Our target was a lipoprotein from Myxococcus, possibly a single domain of the full protein. Its site combined strands and loops, with exposed hydrophobic side chains set among small polar ones.

The target sequence was: MRIGGSCQGINQYGYCTGDTWVRCDSQEGVVALNCGPGQCRRIAADGSGACRCGSIDANGVCGSATGASVANPRVHFTCATSADVLIASNCATETNSSAGFCSTFVTAFGHQTSCFCNTCSVPNAAGQCRSLCSNPSDCRYFATGNFHTCGF

We began with this 84-residue minibinder: GIEVKVKDKKGRPYKLEKKDSDDYTAFRIIIDDITVFVFYDKKTREALVIKLDNGKLRDVQLSKIEKSATFYIDENLSVTVEDV

Backbone model:
């Protein structure tokens, strides 16, 4: 459920109200996600809380700001495994790119999820987006990695 | 077949996993907070190399593998994909 409005008084983790995780999405403002019965966990003395990870591991999943499965997910949810709570990161903010999106690629070793800047564009080590192609028409889909990058 | 050599100037310990199939050969290298995937397409003879740093995508490289190709991951780490 999207509530909208100001994130005043909501820290980077959010808080639990019953089984609902209320957090500040850096792009969408105040959002709420139902964790399921008993699955919203208070993680600090200041009242901070988040959903427990459930089946989500450190590789994470993509979703909308409210955790829904959507065609163009913007949020990367990962598990802080030692604390057993979700961390949510909006990919537009993480990549500093308004087109930033979350994508899952399937590997022989399991799924991997990450923020992308745009098709054929990824952050470098400094967190700045770079195009993988000098010529955008060379951007191709590679099914082996479920991935877009520059062809030869 | 395709094999991978890992070279690290720091001599750090690493884990190397390989999975082979009819259509591709895949490798995962884990060294400190870096994960490198290598996907070799047996039909096109291309290696797709993906770098994650602390679980975050940081680089993607692609090269045709005639005999070998070396992929530079950072200033200390490289991965050589060879057809041996």
């Amino acid at each position: 459920m999207r509530i909208g409005g100001s994130c005043q008084g909501i820290n980077q983790y959010g808080y639990c109200t019953g089984d609902t995780w209320v957090r500040c999405d850096s792009q969408e403002g105040v959002v709420a996600l139902n964790c399921g019965p008993g699955q919203c966990r208070r993680i600090a003395a200041d009242g901070s809380g988040a959903c427990r990870c459930g089946s989500i591991d450190a590789n994470g999943v993509c979703g909308s700001a409210t955790g829904a499965s959507v065609a163009n997910p913007r949020v990367h949810f990962t598990c802080a495994t030692s604390a057993d709570v979700l961390i949510a990161s909006n990919c537009a903010t993480e990549t500093n790119s308004s087109a930033g999106f979350c994508s899952t690629f399937v590997t022989a070793f399991g799924h991997q999820t990450s923020c992308f800047c745009n098709t054929c564009s990824v952050p470098n080590a400094a967190g700045q987006c770079r195009s993988l192609c000098s010529n955008p028409s060379d951007c191709r889909y590679f099914a082996t990695g479920n991935f877009h990058t520059c062809g030869f | 077949g395709i094999e991978v050599k890992v070279k690290d100037k720091k001599g750090r310990p690493y884990k190397l996993e390989k999975k082979d199939s009819d259509d591709y050969t895949a490798f995962r290298i884990i060294i400190d907070d870096i994960t490198v995937f290598v996907f070799y397409d047996k039909k096109t003879r291309e290696a797709l190399v993906i770098k994650l740093d602390n679980g975050k995508l940081r680089d993607v490289q692609l090269s045709k593998i005639e005999k070998s190709a070396t992929f530079y991951i950072d200033e200390n780490l490289s991965v050589t994909v060879e057809d041996v």

Every structure and binding effect here was predicted by computer, and none was measured. Each design was built on and compared with the best so far, which we call the parent.

## Design 1: D32G/R58N

The binder's Asp32, in a loop, had no steady contact, and Arg58, on strand 6, only grazed target residues Val122 through Ala125. The D32G/R58N mutation was predicted to boost affinity, and this design became the parent. Asn58 formed a backbone-to-backbone hydrogen bond with Ala125, while Gly32 made no lasting contact. That bond needs no particular side chain, so the contacts hardly explained the gain.

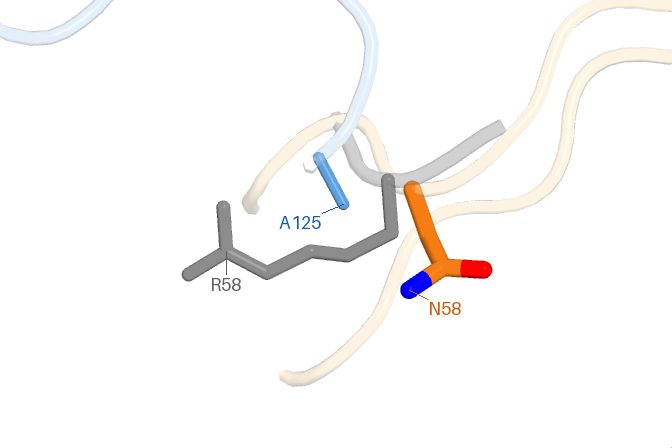
R58N near the target's Ala125, with the old side chain in gray, the new one in orange and target residues in blue. These views use one predicted model apiece and draw its polar contacts as dashes; the description keeps to bonds found in a majority of the models.

## Design 2: F39L/L57W

The binder's Phe39, on strand 4, lay against the target's Thr107, Phe109 and Phe152, and Leu57, on strand 6, against Val122. With F39L/L57W, the modelled grip was far worse. Leu39 kept only Phe152, while Trp57 reached Gln112, Val122 and Leu132 and hydrogen-bonded to Ser114. The binder shifted, perhaps to make room for the large indole ring.

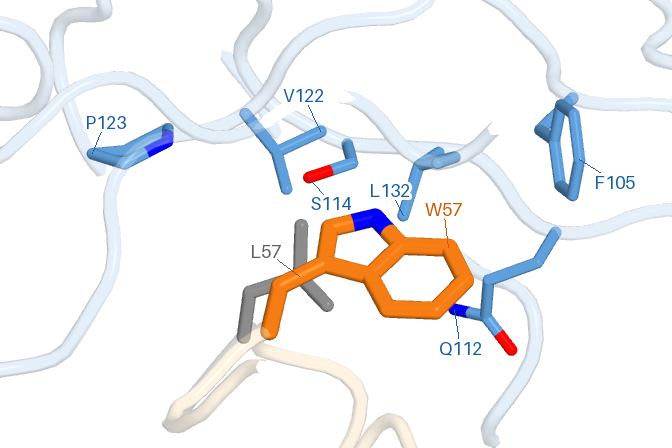
L57W among the target's Phe105, Gln112, Ser114, Val122 and Leu132.

## Design 3: A26V/N58F

On binder strand 3, Ala26 touched the target's Phe109, while Asn58 held the backbone bond to Ala125. Predicted affinity worsened sharply. Val26 added contact with Ala108, but Phe58 lost the bond and merely brushed the target. Either crowding at 26 or the missing bond could have been responsible.

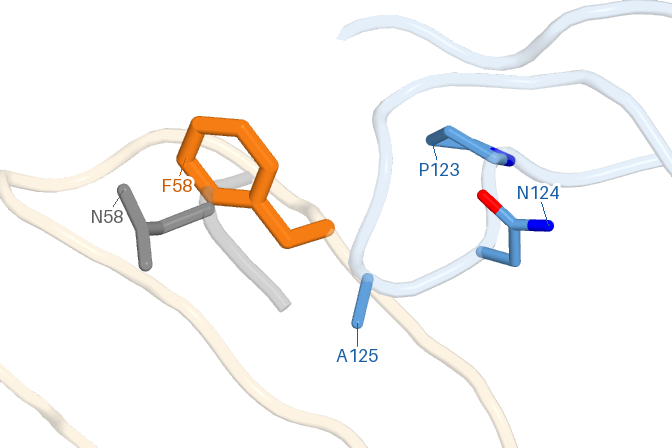
N58F beside the target's Pro123, Asn124 and Ala125.

## Design 4: F39H/N58R

Here the binder's Phe39, resting on the target's Thr107, Phe109 and Phe152, became histidine, and Asn58, bonded to Ala125, reverted to arginine. The F39H/N58R mutation raised computed affinity, giving us a new parent. In a shifted pose, His39 scarcely reached the target, while Arg58 lay along Pro123 and Asn124, hydrogen-bonding to the backbone of Pro123 and, through its own backbone, to Arg130. The binder's Leu57 also gained Phe105, and Lys56 bonded to His76. Better seating of strand 6 may have outweighed the lost aromatic packing.

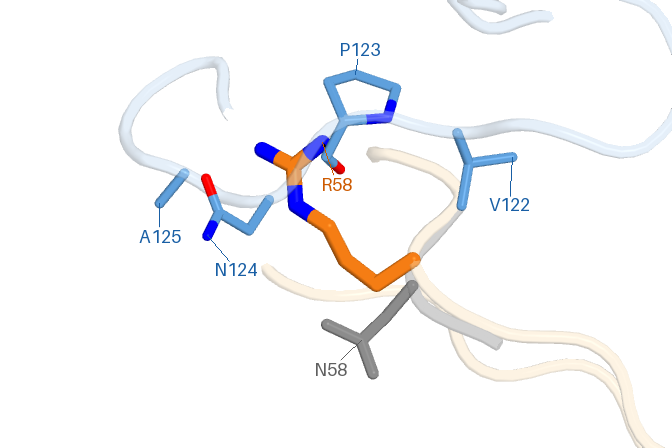
N58R along the target's Val122, Pro123, Asn124 and Ala125.

## Design 5: R28L/V60F

The binder's Arg28, on strand 3, leaned on the target's Phe109, and Val60, on strand 6, met Leu132, Phe147 and Thr149. With R28L/V60F, the binder was expected to grip less well. Leu28 kept Phe109, but Phe60 lay across Val122, Asn124 and Arg130 through Leu132. The binder's Leu57 lost Phe105 and its backbone bond to Ser114, suggesting that the ring had displaced strand 6.

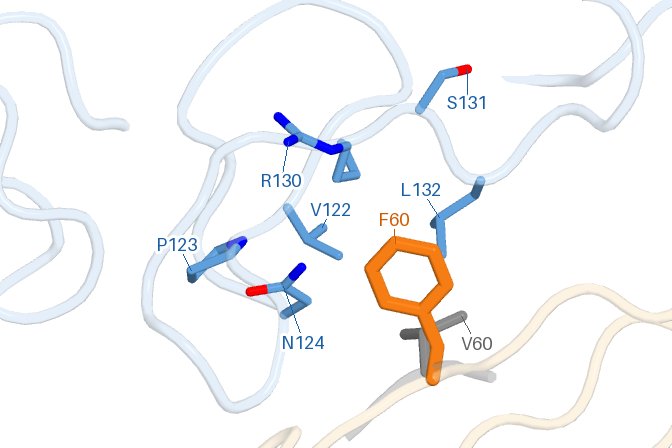
V60F against the target's Val122, Asn124, Arg130, Ser131 and Leu132.

## Design 6: F27H/R28N

These neighbors sat on binder strand 3, where Phe27 grazed the target's Phe109 and Arg28 rested against it. Predicted affinity fell steeply, and no reliable binding arrangement emerged. Asparagine may have been too short and polar to cover that ring, or histidine may have unsettled the binder's fold.

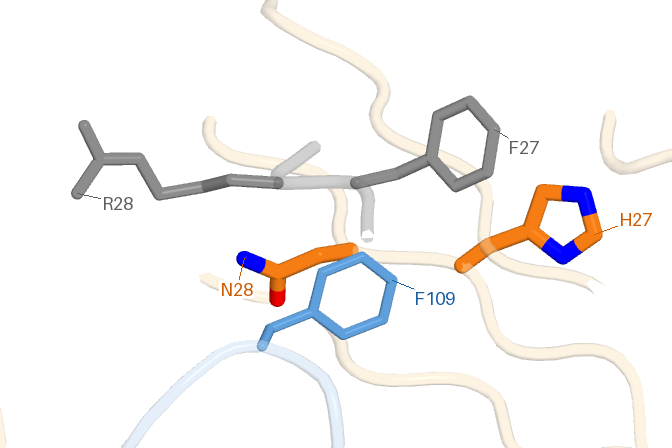
F27H/R28N near the target's Phe109.

## Design 7: Y24I/A26I

On the same binder strand, Tyr24 contacted the target's Ala108, and Ala26 its Phe109. The Y24I/A26I mutation severely compromised predicted affinity. The model could not place the binder with confidence. Like valine before it, isoleucine may have crowded position 26, though the loss of the ring at 24 could also have mattered.

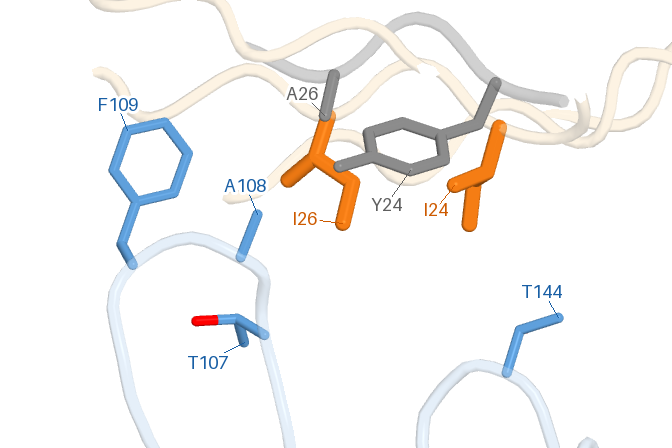
Y24I/A26I facing the target's Thr107, Ala108, Phe109 and Thr144.

## Design 8: K19W/L48Y

The binder's Lys19, on strand 2, hydrogen-bonded to the backbone of the target's Ala108 and touched Phe109, while Leu48, on strand 5, met Phe147. With K19W/L48Y, the computed grip was much weaker. Trp19 covered Ala108 and Phe109 without the bond, and Tyr48 bonded to the Ser131 backbone beside Cys133 and Ser134. The added bulk probably drove the accompanying shift in pose, which cost the binder's Phe37 its contact with Gln112.

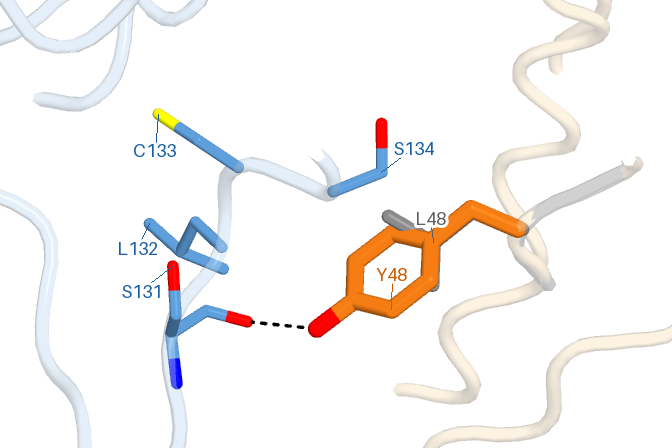
L48Y beside the target's Ser131, Leu132, Cys133 and Ser134.

## Design 9: G55Y/K56E

The binder's Gly55, in a loop, just reached the target's Thr113, and Lys56, on strand 6, made a hydrogen bond to His76 and a salt bridge with Glu94. Predicted affinity dropped drastically, leaving no trustworthy pose. Glutamate would set one negative charge against another, and tyrosine may have strained a turn suited to glycine.

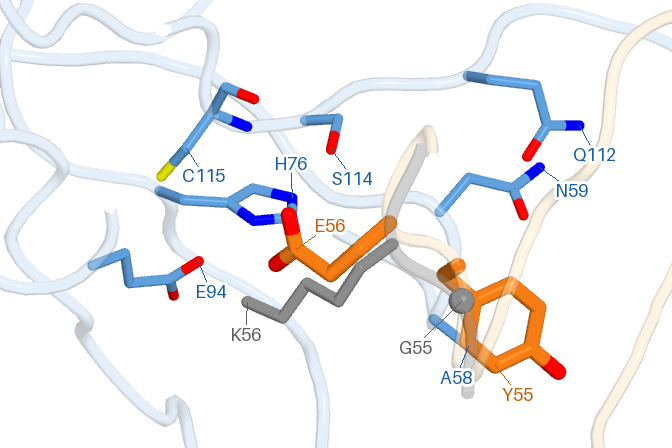
G55Y/K56E laid onto the parent's pose, near the target's His76, Glu94, Gln112 and Ser114.

## Design 10: F37I/L57Y

The binder's Phe37, on strand 4, covered the target's Thr107, Phe109 and Gln112. Leu57 nestled against Phe105, Phe116 and Val122, with a backbone bond to Ser114. The F37I/L57Y mutation greatly reduced modelled affinity. Ile37 only skimmed Thr107, and in a shifted pose Tyr57 met Gln112, Ser114, Val122 and Leu132, losing both phenylalanines and the bond. The resemblance to Trp57 suggested that large rings fitted poorly here, though neither was tried alone.

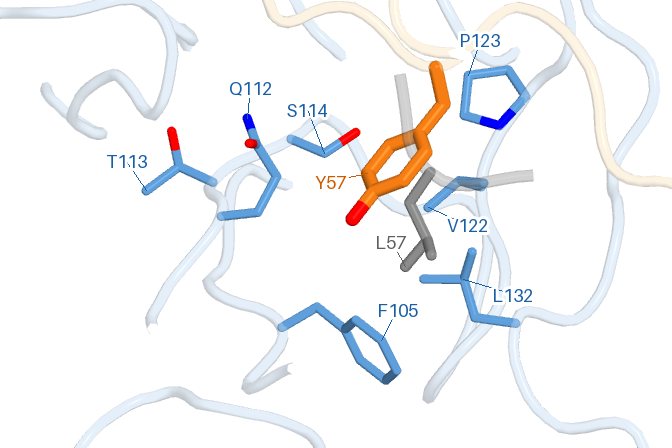
L57Y among the target's Phe105, Gln112, Ser114, Val122 and Leu132.

## Design 11: A26M/R28L

The binder's Ala26 and Arg28 both lay against the target's Phe109. With A26M/R28L, the predicted grip was far poorer, and the binding position was uncertain. Leu28 had still allowed a defined complex in design 5, so suspicion fell on methionine overfilling the space at 26.

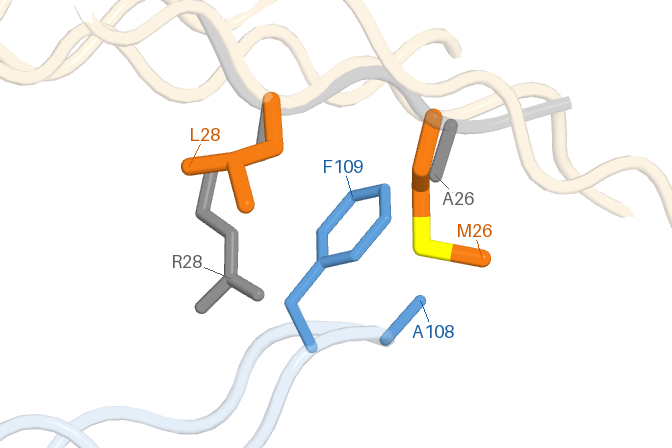
A26M/R28L facing the target's Ala108 and Phe109.

## Design 12: Y24F/L57I

The binder's Tyr24 touched the target's Ala108, while Leu57 met Phe105, Phe116 and Val122 and bonded to Ser114. Predicted affinity improved, and this design became the parent. Phe24, lacking the hydroxyl, kept Ala108 and added Phe152, while Ile57 fitted against Phe105, Ser114 and Val122. The pose shifted, breaking the bonds to His76 and Pro123 but letting the binder's Asp33 hydrogen-bond to Thr81 and Ser82. These two conservative substitutions may have helped by reseating the whole binder.

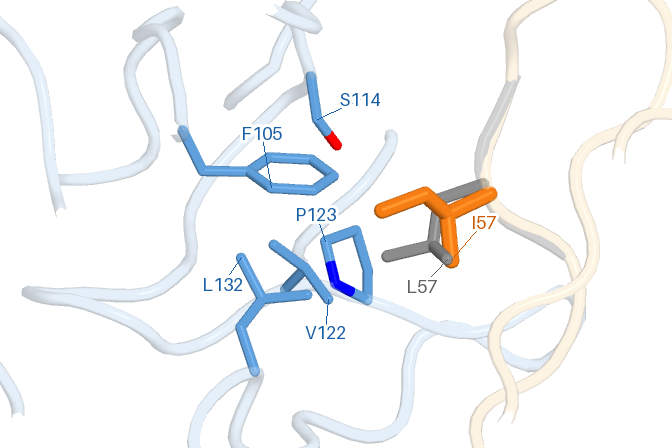
L57I against the target's Phe105, Ser114 and Val122, with Pro123 and Leu132 nearby.

## Design 13: K18M/R58E

The binder's Lys18, on strand 2, hardly touched the target's Phe109, and Arg58 now lay against Ala125, bonded backbone to backbone. The K18M/R58E mutation left computed affinity about the same, so we kept the parent. Met18 remained peripheral, and Glu58 preserved both interactions with Ala125. Charge at 58 seemed to matter little in this pose, as would suit a main-chain bond.

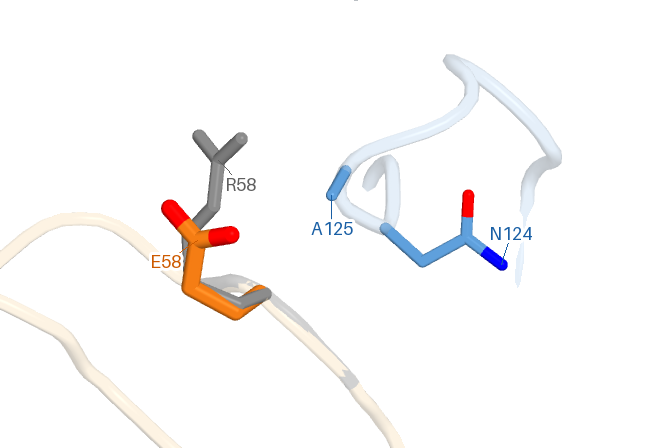
R58E beside the target's Asn124 and Ala125.

## Design 14: D33S/N54Q

Both positions lay in binder loops. Asp33 hydrogen-bonded to the target's Thr81 and Ser82, while Asn54 touched Ala80 and Ile87 and bonded through its backbone to Thr78. With D33S/N54Q, the modelled grip weakened. Neither new residue held a steady contact. Serine was plausibly too short to replace the carboxylate, and glutamine too long for asparagine's niche.

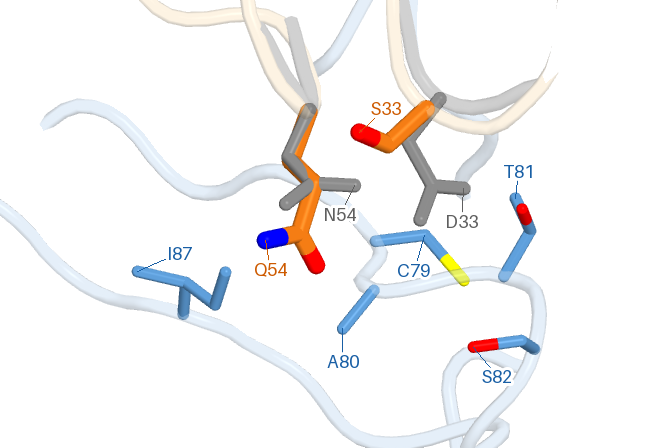
D33S/N54Q near the target's Ala80, Thr81, Ser82 and Ile87.

## Design 15: F27Y/F37L

The binder's Phe27 grazed the target's Phe109, and Phe37 rested on Thr107 and Phe109. Predicted affinity was roughly maintained, and the parent stayed. Tyr27 remained marginal, and Leu37 touched both target residues only lightly, so the ring at 37 appeared dispensable in this setting.

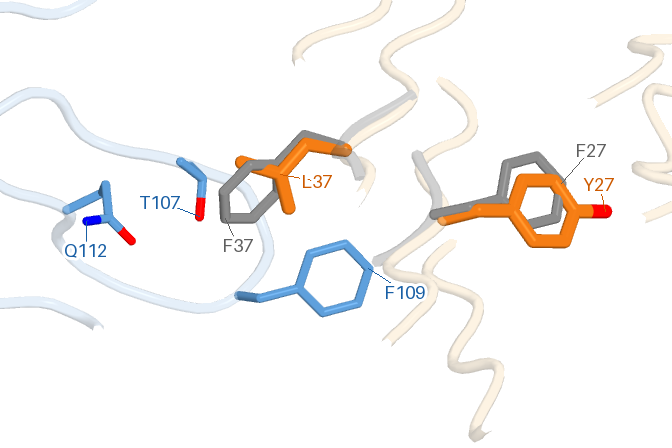
F27Y/F37L near the target's Thr107, Phe109 and Gln112.

## Design 16: F37L/L62F

Here the binder's Phe37, on the target's Thr107 and Phe109, again became leucine, while Leu62, on strand 6 against Ser134, became phenylalanine. The F37L/L62F mutation was predicted to damage affinity badly, and no dependable pose was found. Since Leu37 had just been tolerated, bulk at 62 was the likelier cause.

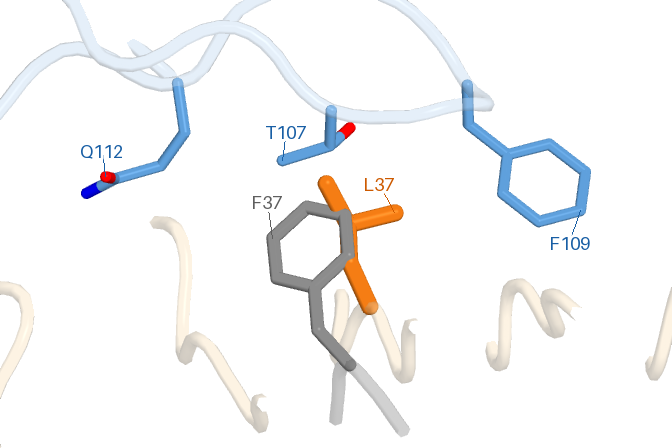
F37L facing the target's Thr107, Phe109 and Gln112.

## Design 17: E17R/I50E

The binder's Glu17, on strand 2, touched the target's Phe109, and Ile50, on strand 5, sat against Leu132. With E17R/I50E, the expected grip was far worse, and the model settled on no convincing complex. Pressing a carboxylate against leucine would be costly, though the charge reversal at 17 may have contributed.

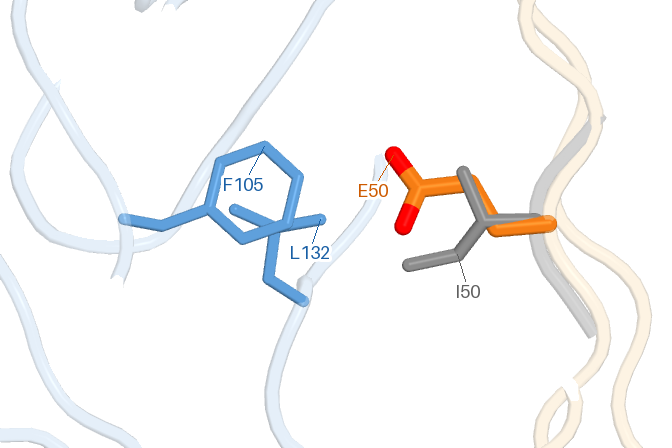
I50E laid onto the parent's pose, near the target's Phe105 and Leu132.

## What the target asked of a binder

The best was design 12, which carried Y24F/D32G/F39H/L57I relative to the start. It had a confidently modelled interface and far better predicted binding.

Its sequence was: GIEVKVKDKKGRPYKLEKKDSDDFTAFRIIIGDITVFVHYDKKTREALVIKLDNGKIRDVQLSKIEKSATFYIDENLSVTVEDV

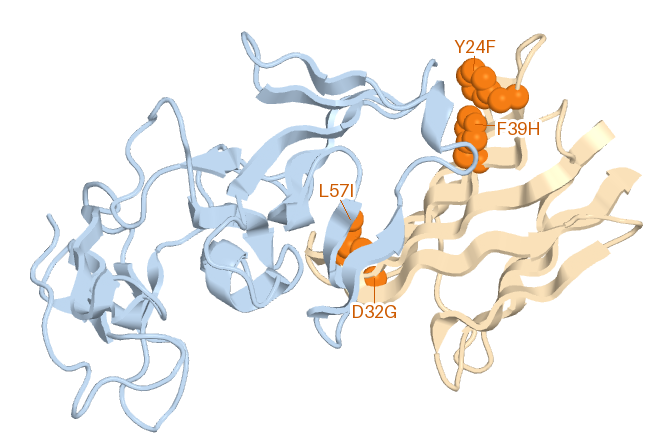
The final complex, with the target in pale blue, the binder in pale orange and side chains that differ from the start as orange spheres.

Because substitutions came in pairs, the lessons for single positions remained inferences. Around the target's Ala108 and Phe109, the predictions favored a small alanine at binder position 26, flanked by the longer Glu17, Lys19 and Arg28, with Phe24 reaching across to Phe152. They favored medium aliphatic side chains in the center: Ile57 against the target's Phe105 and Val122, Leu48 and Ile50 against Leu132, Val60 against Arg130, and Leu62 against Ser134.

Among the polar contacts, they favored the binder's Lys56 opposite Glu94, Asp33 bonding to Thr81 and Ser82, and Asn54 beside Thr78. Position 58 offered its backbone to Ala125 and accepted either charge, while 37 tolerated leucine. The predictions argued against enlarging position 26, putting aromatic rings at 48, 55, 57, 58, 60 or 62, and introducing negative charge at 50 or 56.